The target is the type VI secretion system tube protein Hcp from Verrucomicrobiaceae.

Target sequence: MKAIPSLSRTLALTVPAVALSLTGAHAASDYLLEIEGIKGESTDDKHRDAIEIESFSWGATNDGIAKAITFSLGKRIDKSSPLLFLACAKGNHIPQAILTCRKSGGDGKPLDYYVITLSDILISSYQSGGGGGAGGATNTLPVDQISFNYHKIKFEYRRMLETGQLEDPVIAEYDFGTSSK

Starting minibinder sequence: SLLQIFRQLEQLAEQIIQLNFQLRVAIADYYDNLEEQVREAGGPEARIAELRRQRRAAAQESMNAQNQVFVFLVEVRDWIEYLEEEEEERRRQ

All structures and binding effects described here are computed predictions, not measurements.

## Round 1

Binder D32, in helix 1, forms a salt bridge with target R76. What does D32F do?

Prediction: The edit is predicted to destabilize the complex, so the starting design remains the incumbent, the best so far. F32 rests against target R76 and T140, but this packing probably cannot replace the charge pair.

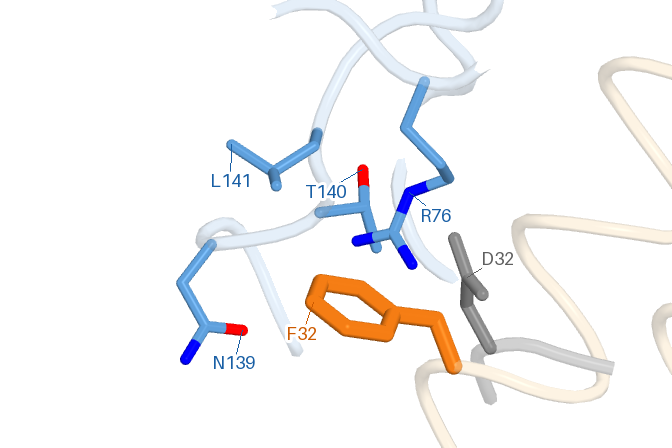
D32F beside target R76 and T140, with the old side chain gray, the new one orange and target residues blue. Dashes in these pictures mark polar contacts in a single prediction; the description keeps to bonds found in a majority of the models.

## Round 2

Binder F21, in helix 1, lies across target Q127–G129 and V143–Q145. How does F21Y fare?

Prediction: It is expected to stabilize the complex and joins the incumbent. Y21 still contacts target Q127, V143 and Q145, and hydrogen-bonds to the backbone of G129 and V143. Its hydroxyl likely satisfies polar groups that phenylalanine cannot.

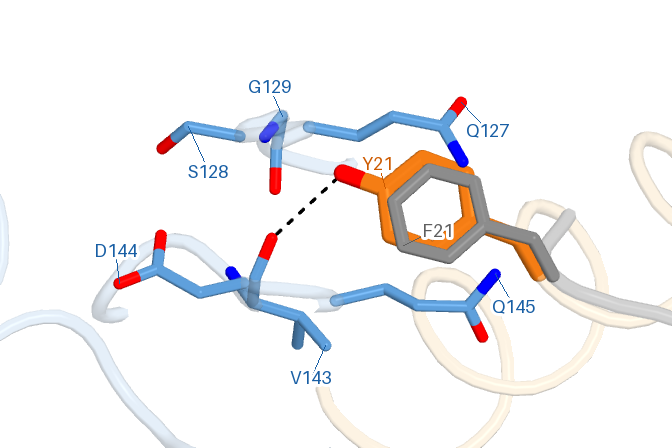
F21Y with target Q127–G129 and V143–Q145.

## Round 3

In binder helix 1, N20 has no consistent partner and A28 grazes target R76 and V143. What follows from N20Y with A28T?

Prediction: Together they are predicted to stabilize the complex, and both are kept. T28 sits against target V143, Y20 brushes target V15 and P16, and binder Y82 gains contact with target K2. Added packing may explain this, though neither edit can be credited alone.

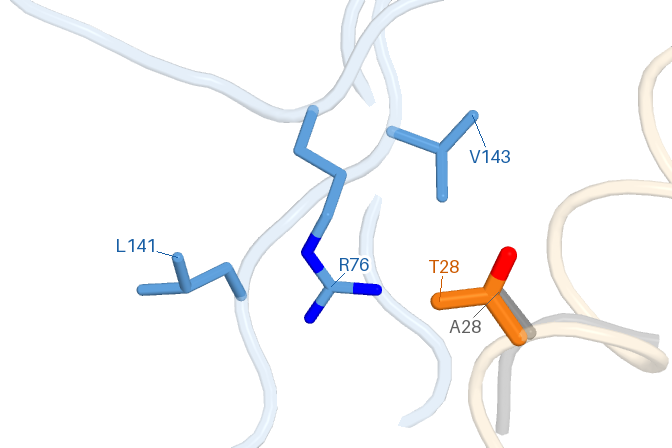
A28T with target R76, L141 and V143.

## Round 4

In binder helix 2, N67 contacts target S57 and E85 contacts target K2. What happens with N67F and E85D?

Prediction: Strong destabilization of the complex is predicted, and the incumbent stands. The variant cannot be placed reliably on the target, leaving no contacts to explain why.

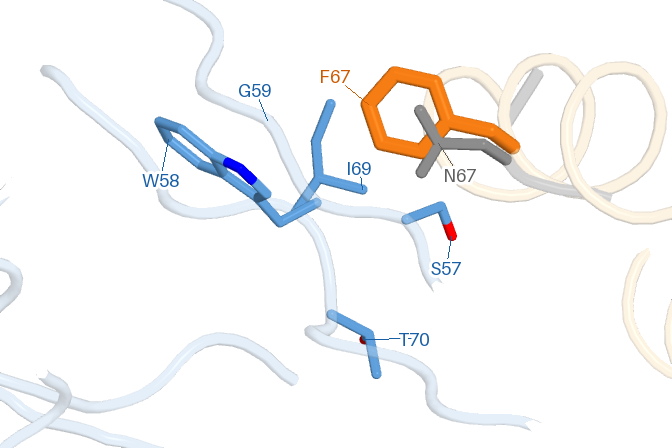
N67F, overlaid on the earlier pose, with target S57–G59, I69 and T70.

## Round 5

Binder E85 leans on target K2. What does E85D do alone?

Prediction: The modelled stability is about the same, and the edit is not kept. The shorter D85 has no regular partner, so that contact seems dispensable. This points to N67F, in its present surroundings, as the trouble in round 4.

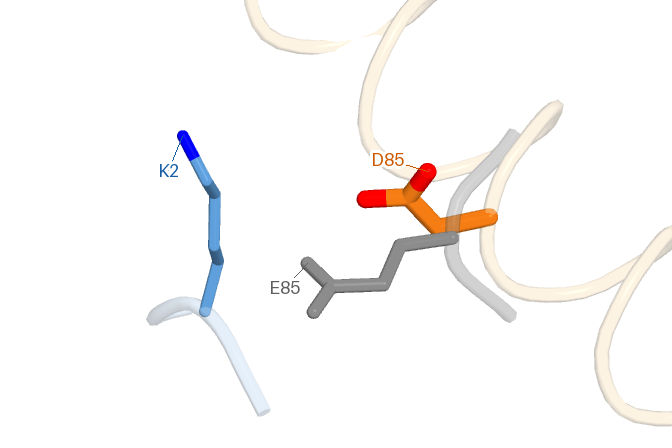
E85D with target K2.

## Round 6

Binder E61, in helix 2, only skims target L22. What comes of the charge reversal E61K?

Prediction: It is predicted to destabilize the complex and is dropped. K61 makes no lasting target contact, and so faint a loss does not explain the result.

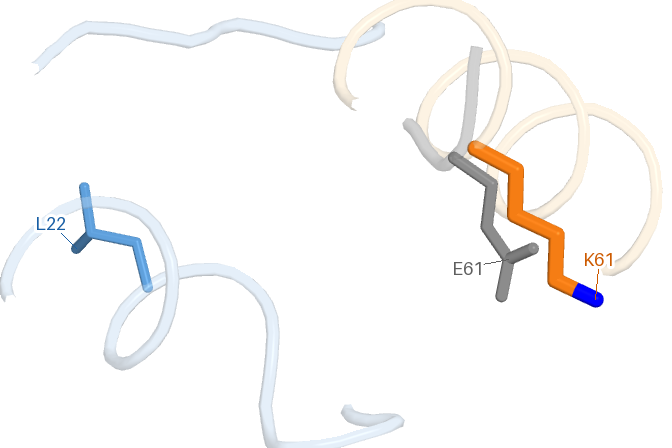
E61K with target L22.

## Round 7

Neither R53 nor R77 in binder helix 2 consistently meets the target. How do R53E and R77E fare?

Prediction: Little change in stability is expected, so the incumbent stays. E53 reaches target A28, while E77 remains free. Neither positive charge appears essential.

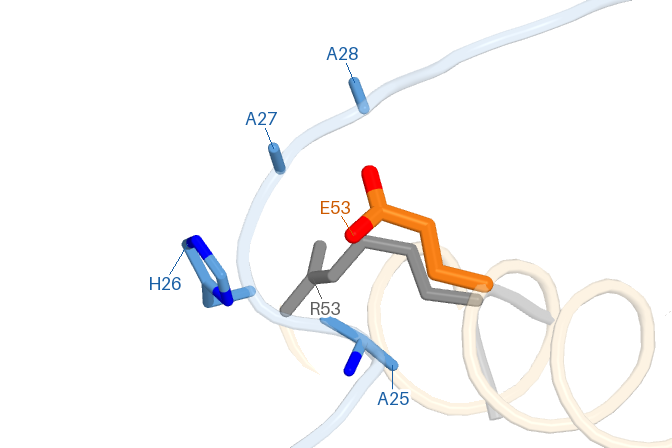
R53E with target A25–A28.

## Round 8

Binder W79, in helix 2, nestles against target P5 and L7 and hydrogen-bonds to the S6 backbone. What does W79F do?

Prediction: This edit is predicted to destabilize the complex, and W79 stays. F79 has no steady partner, the binder shifts, and its E75 and Y82 lose contacts near the target's N-terminus. Tryptophan's larger ring and NH donor probably help anchor this segment.

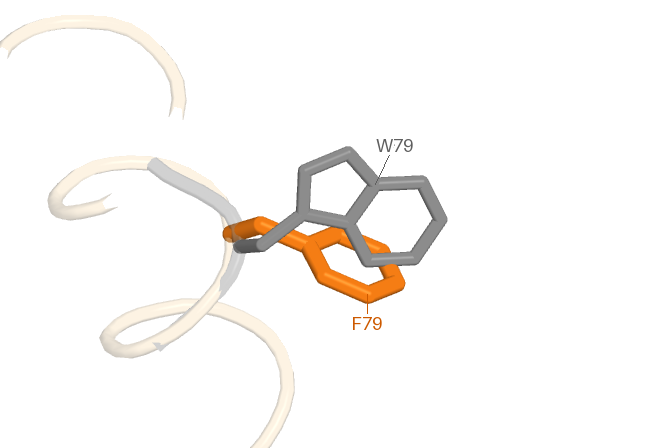
W79F, with the old binder overlaid on the new pose and no target residue near enough to draw.

## Round 9

Binder E36, in helix 1, touches target A137. Binder Q60, in helix 2, contacts target S55 and hydrogen-bonds to the F56 backbone. What follows from E36H with Q60S?

Prediction: The pair is expected to destabilize the complex greatly and is discarded. H36 meets target A137 and T138, while S60 only grazes target Y31, E54 and S55. Serine may be too short for the backbone bond, although the edits are not separated.

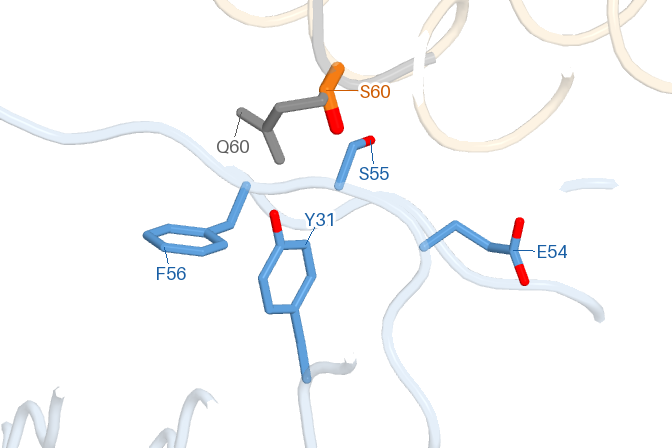
Q60S with target Y31 and E54–F56.

## Round 10

Binder Y21 hydrogen-bonds to the backbone of target G129 and V143, and binder N67 contacts target S57. How do Y21F and N67Y fare?

Prediction: They are predicted to destabilize the complex severely, and neither is kept. No dependable binding arrangement emerges. Y21F undoes the gain of round 2, but the starting design docks with F21, so the bulky Y67 probably contributes too.

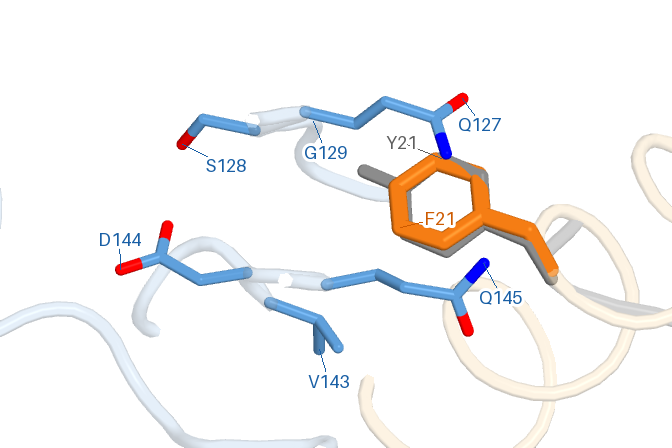
Y21F, overlaid on the earlier pose, with target Q127–G129 and V143–Q145.

## Round 11

Binder M63, in helix 2, fits among target S55, F56, S57, S72 and L73. What happens with M63Y?

Prediction: A large destabilization of the complex is computed, so M63 stays. The variant's position on the target is uncertain. Flexible methionine plausibly follows this strand surface in a way that a rigid ring cannot.

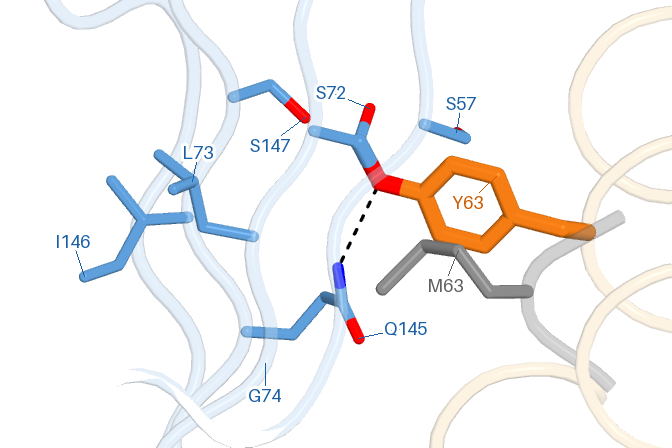
M63Y with target S57, S72–G74 and Q145–S147.

## Round 12

In binder helix 1, Q18 hydrogen-bonds to target Q127 and V25 covers target G129 and G130. What do Q18Y and V25N do?

Prediction: These edits are predicted to destabilize the complex sharply, and the incumbent holds. Y18 touches target Q127 without the hydrogen bond, and N25 merely brushes target G129, G130 and V143. The lost bond, the looser cover over the glycines, or both could be responsible.

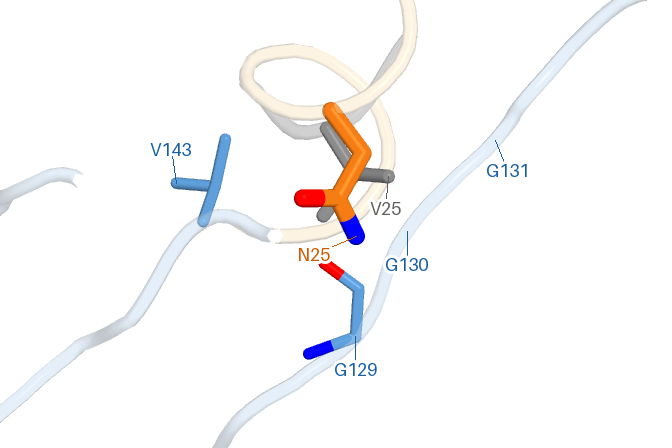
V25N with target G129–G131 and V143.

## Round 13

Binder R53 lacks a regular target partner. What does R53E do by itself?

Prediction: The computed stability hardly moves, and R53 is retained. E53 skims target H26, and binder R56 loses its salt bridge to target E54. As in round 7, position 53 seems to tolerate either charge.

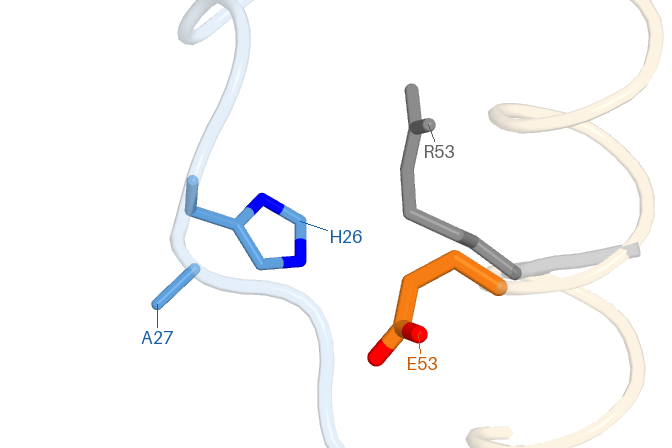
R53E with target H26 and A27.

## Round 14

Binder Y20 lightly touches target V15 and P16, as binder E61 does target L22. What follows from Y20E with E61Q?

Prediction: The combination is predicted to destabilize the complex strongly and is set aside. E20 grazes target T14, Q61 grazes target A17, and binder E75 trades target R9 for L7 and S8. These modest changes do not readily explain so large an effect.

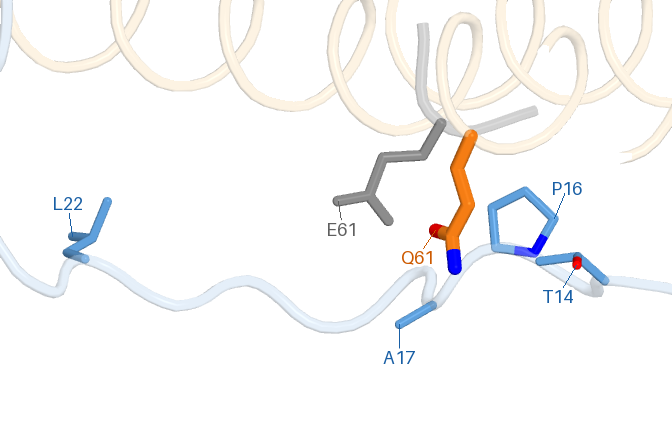
E61Q with target T14, P16, A17 and L22.

## Round 15

Binder Y21 lies against target Q127, V143 and Q145 and bonds to the G129 and V143 backbone. How does Y21S fare?

Prediction: It is expected to destabilize the complex greatly, so Y21 remains. The variant has no trustworthy placement. Serine keeps a hydroxyl but presumably lacks the ring's packing surface and reach.

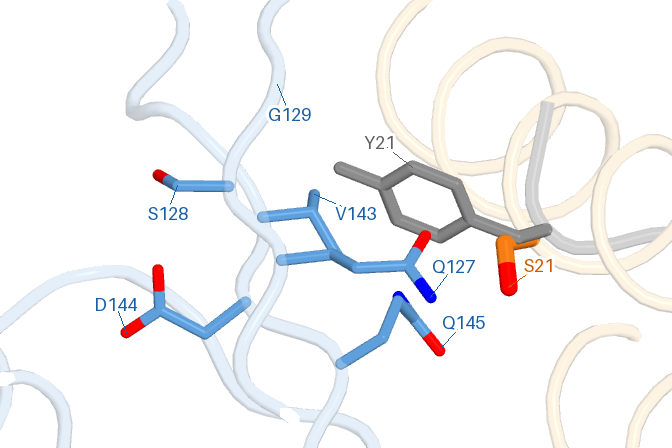
Y21S, overlaid on the earlier pose, with target Q127–G129 and V143–Q145.

## Round 16

Binder E89, late in helix 2, forms a salt bridge with target K2. What does E89K do?

Prediction: The modelled complex is about as stable as before, and the incumbent is unchanged. K89 finds no steady partner, and binder Y82 and E85 also release target K2. That terminal lysine apparently contributes little.

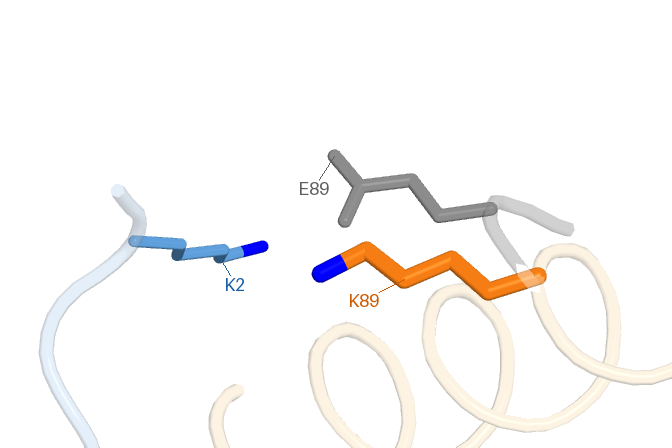
E89K with target K2.

## Round 17

In binder helix 2, N67 contacts target S57 and F70 rests on target I69 and T70. What happens with N67F and F70D?

Prediction: The pair is predicted to stabilize the complex and enters the incumbent. F67 spreads over target S57, W58, G59 and I69, while D70 hydrogen-bonds to target S72. Binder I16, F72 and V74 gain contacts with target L13, L7 and I69, respectively. Binder positions 67 and 70 are about a helical turn apart, so removing F70 may make room that the new rings lack in rounds 4 and 10. F70D is never tested alone, leaving its share uncertain.

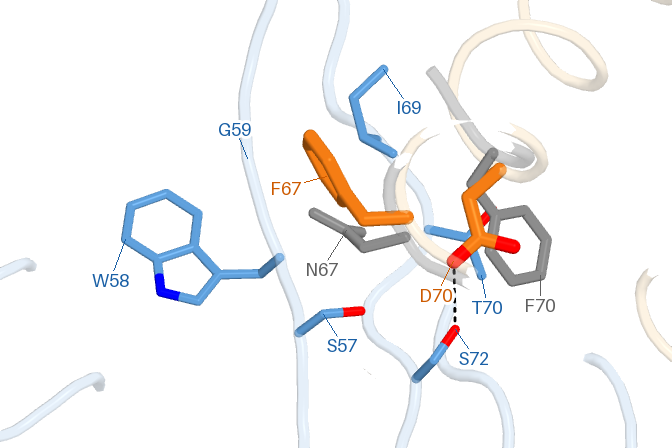
N67F and F70D with target S57–G59, I69, T70 and S72.

## What the predictions favor

The best design carries N20Y, F21Y, A28T, N67F and F70D, and is predicted to form a far more stable complex than the starting design.

Final sequence: SLLQIFRQLEQLAEQIIQLYYQLRVAITDYYDNLEEQVREAGGPEARIAELRRQRRAAAQESMNAQFQVDVFLVEVRDWIEYLEEEEEERRRQ

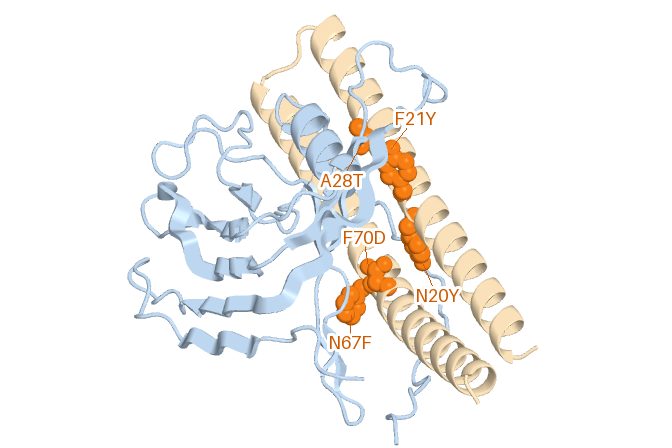
The final complex, with the target pale blue, the binder pale orange and side chains that differ from the start as orange spheres.

Against Hcp, the predictions favor side chains that both pack and reach the target's backbone: tyrosine at binder position 21, tryptophan at 79 and probably glutamine at 60. They prefer flexible methionine at 63 and aspartate at 32, facing target R76, to the aromatics tried there. Phenylalanine at 67 is favored alongside aspartate at 70, whereas variants with rings at both positions fare poorly.

Paired edits give less certain support for binder Q18, Y20, V25 and T28. Replacing binder E61 is disfavored for unclear reasons, while positions 53, 77, 85 and 89 tolerate the edits tried. The main things to avoid are shortening the side chains that reach the target's backbone and adding rings where there may be no room for them.